# Designing a minibinder against a DUF5375 family protein

The target is a DUF5375 family protein from Pseudomonadota.

Target sequence: MNINNQSCIPLEVRTAVYRRAVAQAYLDNCRETGITLNCNLSELEIAIALELEGAHVREHGTATGMEIACAMLGDMVQPTLLTDKPRLTVLGHIIMGELCQCATAATPTTTLH

Starting binder sequence: MSEIEEKIEKRYEAYKKFFKRGGFPGKDTSILSILDDEQLDKILDFLFKILIIQHKNGDEEEEKKYAKEFFKLLKKFLKEKLQ

Folding the sequences together gives this model.
Amino acid sequence: MNINNQSCIPLEVRTAVYRRAVAQAYLDNCRETGITLNCNLSELEIAIALELEGAHVREHGTATGMEIACAMLGDMVQPTLLTDKPRLTVLGHIIMGELCQCATAATPTTTLH
Amino acid sequence: MSEIEEKIEKRYEAYKKFFKRGGFPGKDTSILSILDDEQLDKILDFLFKILIIQHKNGDEEEEKKYAKEFFKLLKKFLKEKLQ
């Protein structure tokens, strides 16, 4: 009957911890790579909640969507660094790059890469 | 480890669905949305393997190696689409 690997920590708390870790890791990555963001940590956390968590909730409903969102956020930061200086995983780089994409200076055909 | 692989596999289907629908609803584009279904499947399968490695031992050097290969493959596919 107990098929799920649920944490003892409430889902809302785990999600908030991961959300902050992801946001902080992204801000640190931008600083290290010279990218300037127009938002602070709290604004980034709000964007993650509205866009990323909202996308999963819209697709799967609130309960299941938040479980999936929490799992995705946890996979977006390296597990061994959660309490020190969180760093984005490959998944984290992809997701945050899509979420916070600020440049559209490329021509329509640029698509060029 | 089989147990770790099983946990990641169960949630991987939800992640794959997220990426195949174009990522964030209401956003202009996802860079992955440029890829056709075959290319997207290959990229996501590679991402799945990287997630397993990241959760196994936390070997930072092994992770960096596979991350480099992942982005190399992604750039190749994007370049093919842009010609």

All structures here are computed, and each effect on binding is judged from how a prediction rates the interface, not from a measurement.

## Y15F and L82V

Binder Y15, in the first helix, lies against target M72, D75 and L91, and hydrogen-bonds to D75 and the backbone of A71 and M72. L82, at the end of the third helix, rests on target T111. The first mutant removes the tyrosine hydroxyl and shortens the leucine.

Predicted affinity falls, and the binder can no longer be placed with confidence. Phenylalanine keeps the ring but cannot make the hydroxyl's hydrogen bonds, which may help fix the starting pose, though the valine could also contribute. The starting design remains the current lead.

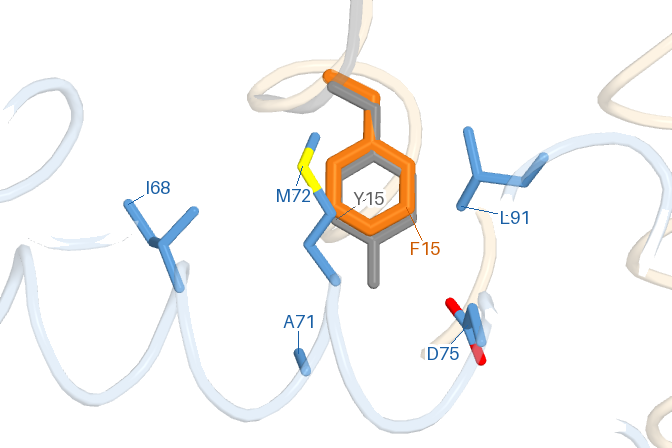
Y15F near target A71, M72, D75 and L91, with the old side chain in gray, the new one in orange and target residues in blue. In every panel, a dashed line is a polar contact in that particular model; the description keeps to bonds found in a majority of the models.

## K17R and F18M

Further along the first helix, K17 only grazes target E59 and H60, while F18 nestles among target L52, A55, H56, M72 and I95.

With both replaced, predicted affinity falls sharply and no reliable pose emerges. Arginine preserves the charge at a marginal contact, so I suspect the methionine more: it is hydrophobic, but a flexible chain may fill this site less well than a flat, rigid ring.

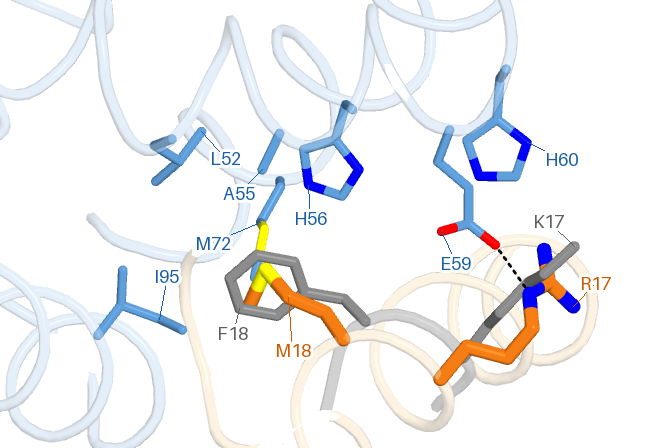
F18M and K17R beside target L52, A55, H56, E59, H60, M72 and I95.

## R11Q and Y15F

This mutant pairs Y15F with a substitution one helical turn earlier, where R11 lies on target A71 and forms a salt bridge with D75.

The result is a large fall in predicted affinity, with the binding mode left uncertain. Glutamine has no charge and phenylalanine no hydroxyl, so target D75 stands to lose its salt bridge and its hydrogen bond together. That is a plausible cause, but the cost cannot be divided between the substitutions.

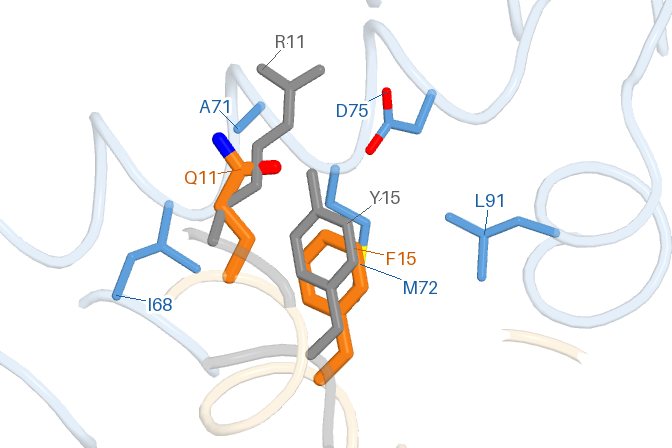
Y15F and R11Q with target I68, A71, M72, D75 and L91.

## A14V and F18V

Binder A14 sits against target I68, one turn from F18 and its largely hydrophobic site. Both become valine.

Predicted affinity falls a long way, and the complex has no dependable pose. Valine is probably too short to replace the ring at position 18 and may crowd position 14. Its branched side chain is also less comfortable in a helix than alanine.

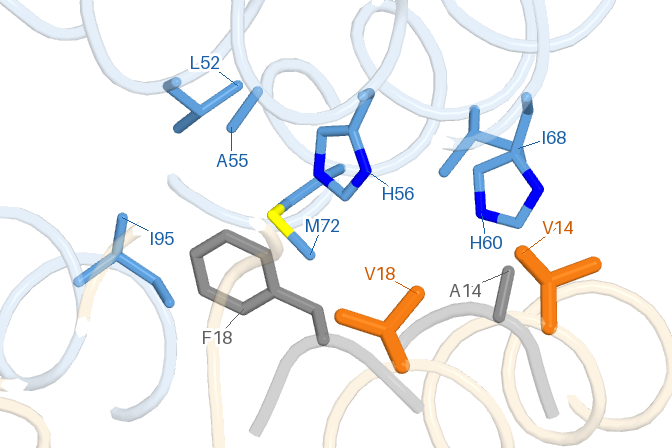
F18V and A14V among target L52, A55, H56, I68, M72 and I95.

## F18Q

Here F18 changes alone, exchanging the ring that touches target L52, A55, H56, M72 and I95 for a polar amide.

This is enough to make predicted affinity fall steeply and leave the binder without a convincing placement. Burying an amide among mostly nonpolar side chains is costly. Together with the methionine and valine mutants, it suggests that the site needs the size and shape of the ring as well as its hydrophobicity.

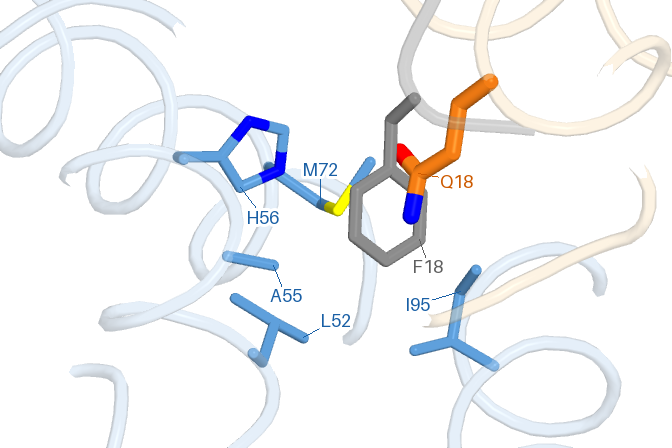
F18Q facing target L52, A55, H56, M72 and I95.

## L82E

The leucine that leans on target T111, near the binder's C-terminus, becomes a glutamate.

Predicted affinity is essentially unchanged, so the current lead stays. E82 makes no persistent contact, while binder L51 picks up one with target D75. The T111 contact looks dispensable, which points toward Y15F as the trouble in the first mutant, although valine itself was never tested alone.

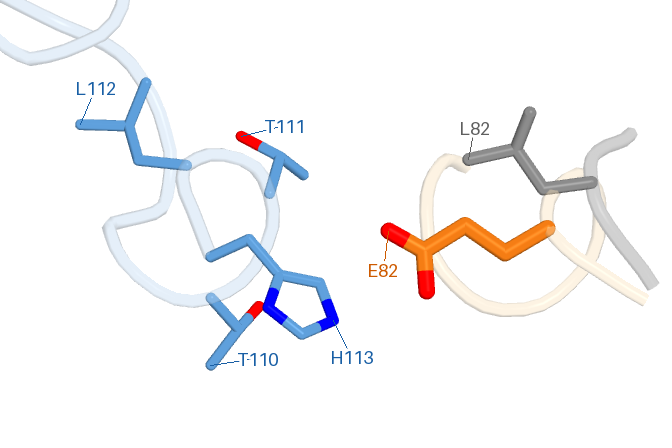
L82E near target T110, T111, L112 and H113.

## K17L and T29P

Both positions are peripheral. K17 brushes target E59 and H60, and T29, in the loop after the first helix, brushes target E98 and Q101.

Predicted affinity rises, and this mutant becomes the current lead. The binder shifts, with L17 settling against target E59 and P29 making no lasting contact. Binder K27 gains target L99 and L51 gains D75, while Y15 stops packing against D75 and P25 against A55. Leucine may suit the aliphatic stem of E59, and proline may stiffen the loop, but neither can be credited separately.

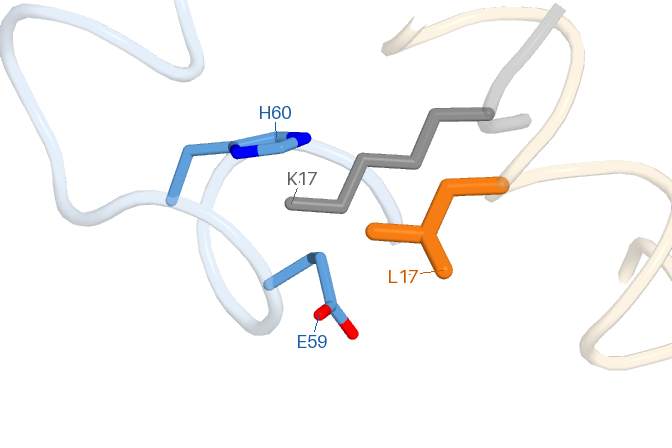
K17L next to target E59 and H60.

## L17I and K27E

In the current lead, L17 rests on target E59. Loop residue K27 lies along target E51, L99 and Q101 and hydrogen-bonds to the L99 backbone.

The pair makes predicted affinity fall. I17 still touches E59, but E27 has no stable partner on the target. The charge reversal is the likelier cause, since it puts a carboxylate near target E51 and gives up the lysine's hydrogen bond.

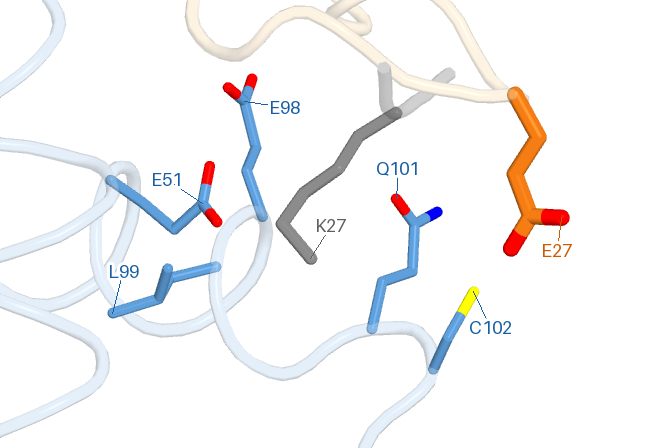
K27E with target E51, E98, L99, Q101 and C102.

## F24N and I31E

F24 reaches from the binder loop onto target E51, L52, I95, E98 and L99. I31, later in that loop, has only a glancing contact with E98.

Predicted affinity falls heavily. N24 keeps E51 and L99 but loses L52, I95 and E98, and binder K27 lets go of L99. E31 touches and hydrogen-bonds to target T110, evidently without making up the loss. I read F24 as a hydrophobic anchor that also steadies the loop, though the glutamate may share the blame.

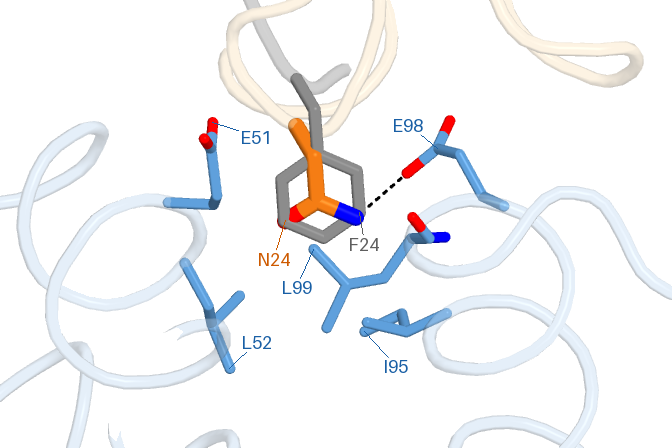
F24N against target E51, L52, I95, E98 and L99.

## R11G and D28K

R11G removes the side chain that covers target A71 and pairs with D75. D28K reverses a charge in the loop, where the aspartate just reaches target Q101.

Predicted affinity rises, and both substitutions enter the current lead. G11 has no consistent contact, and K28 only skims target Q101 and C102. In the third helix, binder E60 and E63 gain salt bridges to target R87, while binder I50 loses V90. The local contacts do not explain the rise, but the R11 salt bridge is dispensable in this background, so its loss need not explain the R11Q mutant either.

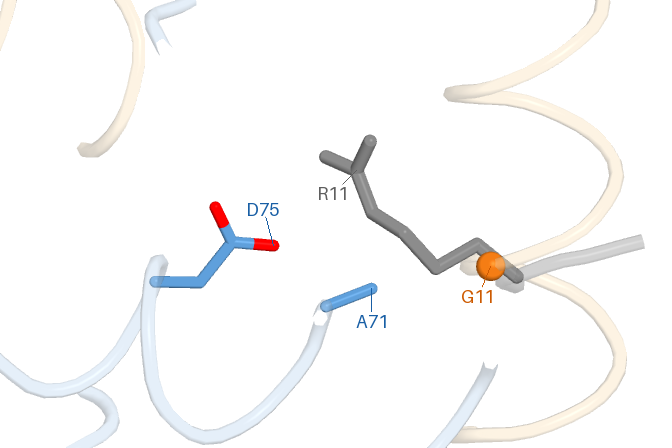
R11G beside target A71 and D75.

## A14N and P25F

This mutant enlarges A14, which sits on target I68, and puts an aromatic ring at loop residue P25, now in only faint contact with target A55 and R58.

There is a large fall in predicted affinity, and the binder moves. N14 still meets I68, but F25 finds no regular partner. Binder F18 gains M72 and I50 regains V90, yet Y15 loses its hydrogen bonds to the A71 and M72 backbone, and the I31 backbone loses its bond to E98. As with valine, extra bulk at position 14 may be unwelcome, or the loop may need the proline's constraint.

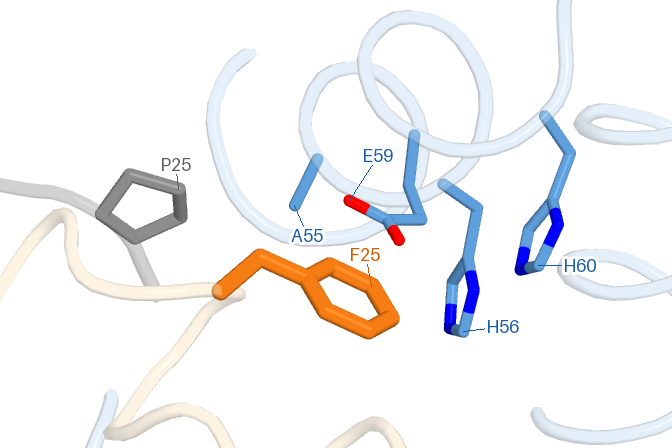
P25F near target A55, H56, E59 and H60, with the old binder laid onto the new pose.

## E63Q

E63, in the third helix, hydrogen-bonds to target Q78 and forms a salt bridge with R87. Glutamine keeps its shape without the charge.

Predicted affinity holds about level, and the substitution is not carried forward. Q63 retains the Q78 hydrogen bond, the salt bridge disappears, and binder I50 returns to target V90. A neutral polar side chain seems sufficient here.

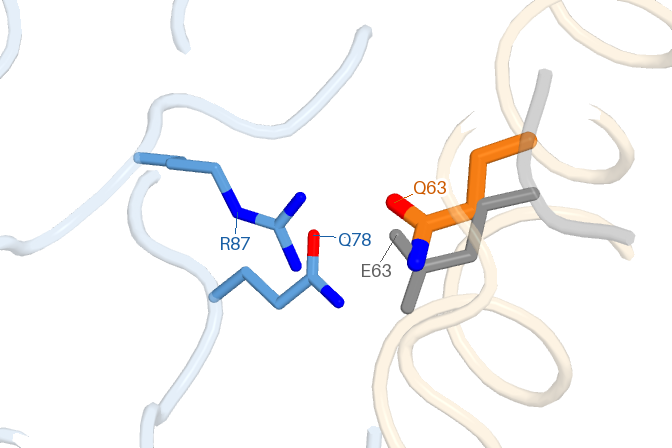
E63Q with target Q78 and R87.

## G23E

G23 lies in the loop just before F24 and has no sustained contact with the target.

Giving it a glutamate side chain makes predicted affinity fall drastically, and no trustworthy pose remains. There is no lost side-chain contact to blame. Glycine may allow a backbone turn that presents F24, or the added charge may be repelled by nearby target E59.

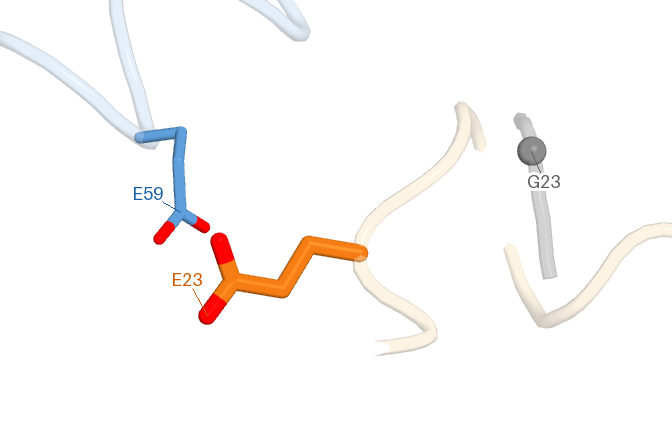
G23E near target E59, with the mutant laid onto the earlier design's pose.

## F70Y and L74R

Both substitutions are in the third helix, where F70 covers target V90 and I94 and L74 has no steady contact with the target.

Predicted affinity falls. Y70 keeps I94 but loses V90, and R74 makes no lasting contact either. Binder Y15, F18 and I50 gain packing, but R21 stops packing on target E59, and the bonds from I31 to E98 and from E60 to R87 go. The hydroxyl may fit poorly on a nonpolar patch, or arginine may disturb the binder's own helical packing.

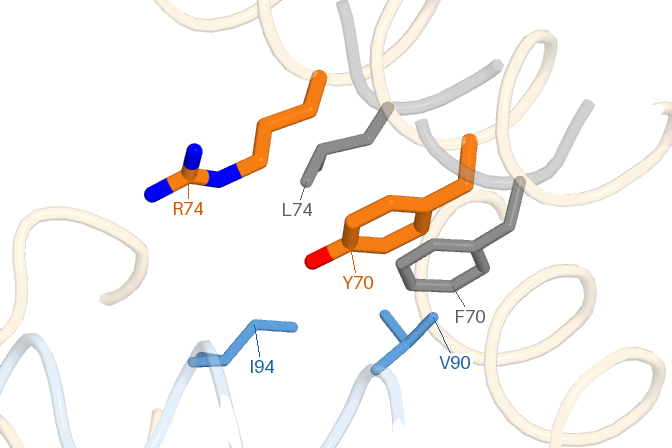
F70Y and L74R near target V90 and I94.

## L47M and L74R

L74R now accompanies a substitution in the second helix, where L47 touches target V90 and L91.

This time the fall in predicted affinity is large, and the pose shifts. M47 retains only L91, and R74 again stays off the target. Binder F71 slides from V90 to I94 and I31 loses its bond to E98, although F18 gains M72 and I50 gains V90. Both L74R mutants loosen a contact with V90, but the shared arginine prevents us from blaming position 47 or 70 alone.

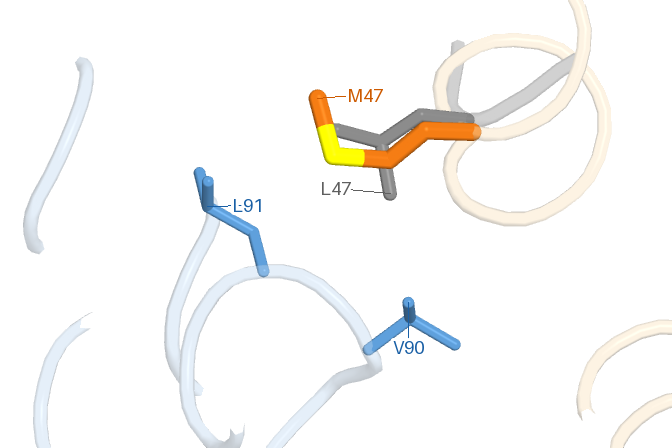
L47M beside target V90 and L91.

## Y15T and H55E

In the current lead, Y15 lies on target M72 and L91 and hydrogen-bonds to D75 and the A71 and M72 backbone. H55, in the second helix, lightly touches target G74, D75 and V77.

Predicted affinity falls with this pair. T15 reaches only L91, and E55 just grazes Q78. Contacts reshuffle elsewhere, with binder F18 trading A55 for M72 and L17 leaving E59. Threonine is probably too short to put its hydroxyl where tyrosine does, and glutamate may be unwelcome near target D75.

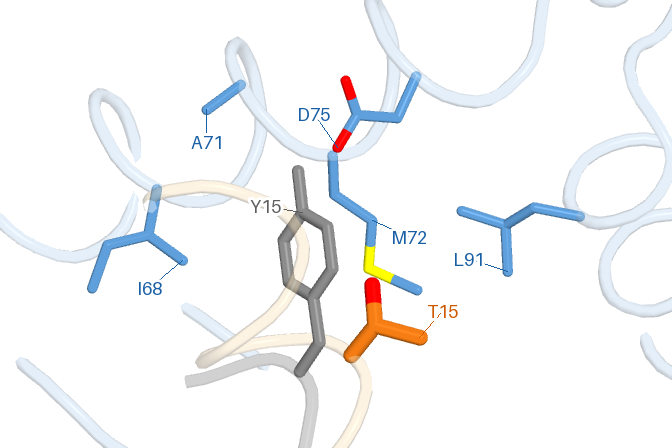
Y15T with target I68, A71, M72, D75 and L91.

## F19M

F19, in the first helix, presses on the hydrophobic patch of target L91, I94 and I95. Methionine offers a slimmer, more flexible side chain.

Predicted affinity rises, making this mutant the current lead. M19 itself has no persistent target contact. Instead, binder K10 gains a salt bridge to target E67 and contact with A71, and the Y12 backbone hydrogen-bonds to D75. A14 leaves I68, and Y15 gives up its bonds to the target backbone, now lying on M72, L91 and I95. Removing the ring may let the helix seat differently, with Y15 serving mainly as a packing residue.

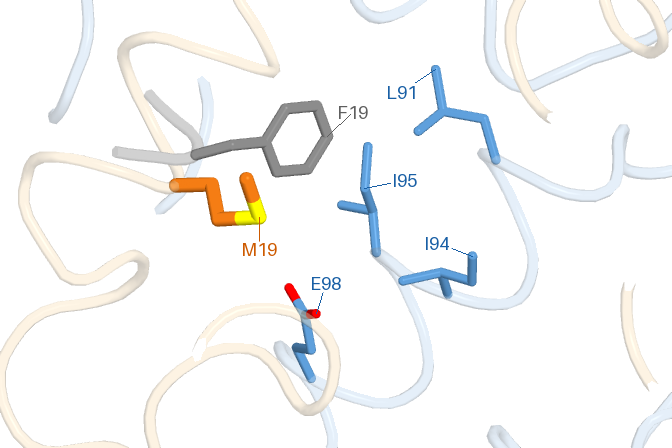
F19M near target L91, I94, I95 and E98.

## What this target wants from a binder

The best design overall carries R11G, K17L, F19M, D28K and T29P. Its predicted affinity is far above that of the start, and its interface is modelled with confidence.

Final binder sequence: MSEIEEKIEKGYEAYKLFMKRGGFPGKKPSILSILDDEQLDKILDFLFKILIIQHKNGDEEEEKKYAKEFFKLLKKFLKEKLQ

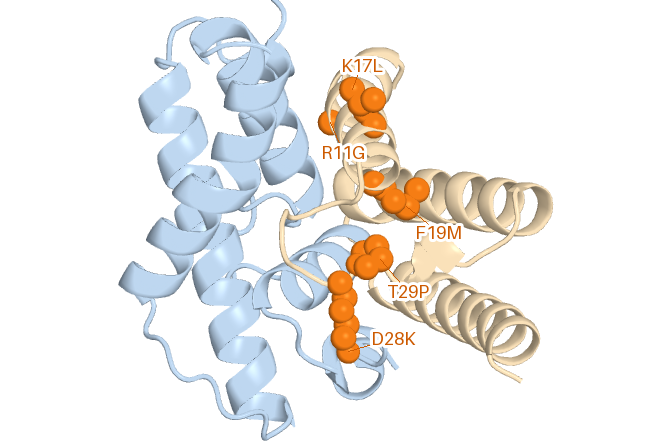
The final complex, with the target in pale blue, the binder in pale orange and side chains that differ from the start as orange spheres.

None of the substituted residues holds a steady contact in the final model, so they probably act by adjusting how the rest of the binder sits.

The predictions favor aromatic anchors: binder F18 against target A55, H56 and M72, F24 against L52, I95 and L99, and Y15 against M72, L91 and I95. The evidence is firmest for F18, which was replaced on its own. Nonpolar binder residues L47, I50, L51, F70 and F71 cover the target surface around V90, L91 and I94.

At the edges, the models favor positive side chains facing the target's glutamates, with K10 at E67, R21 at E59 and K27 at E51. Binder position 63 can reach target Q78 with either a charged or a neutral polar group, and position 82 tolerates losing its contact.

The predictions argue against smaller or polar replacements for the aromatic anchors and against glutamate in place of G23. Less certainly, since these changes came in pairs, they disfavor Y15F, acids at positions 27 and 55, extra bulk at 14 and arginine at 74. They do not reward every hydrophobic contact, however: at position 19, predicted affinity is higher with a methionine that leaves the ring's contacts behind.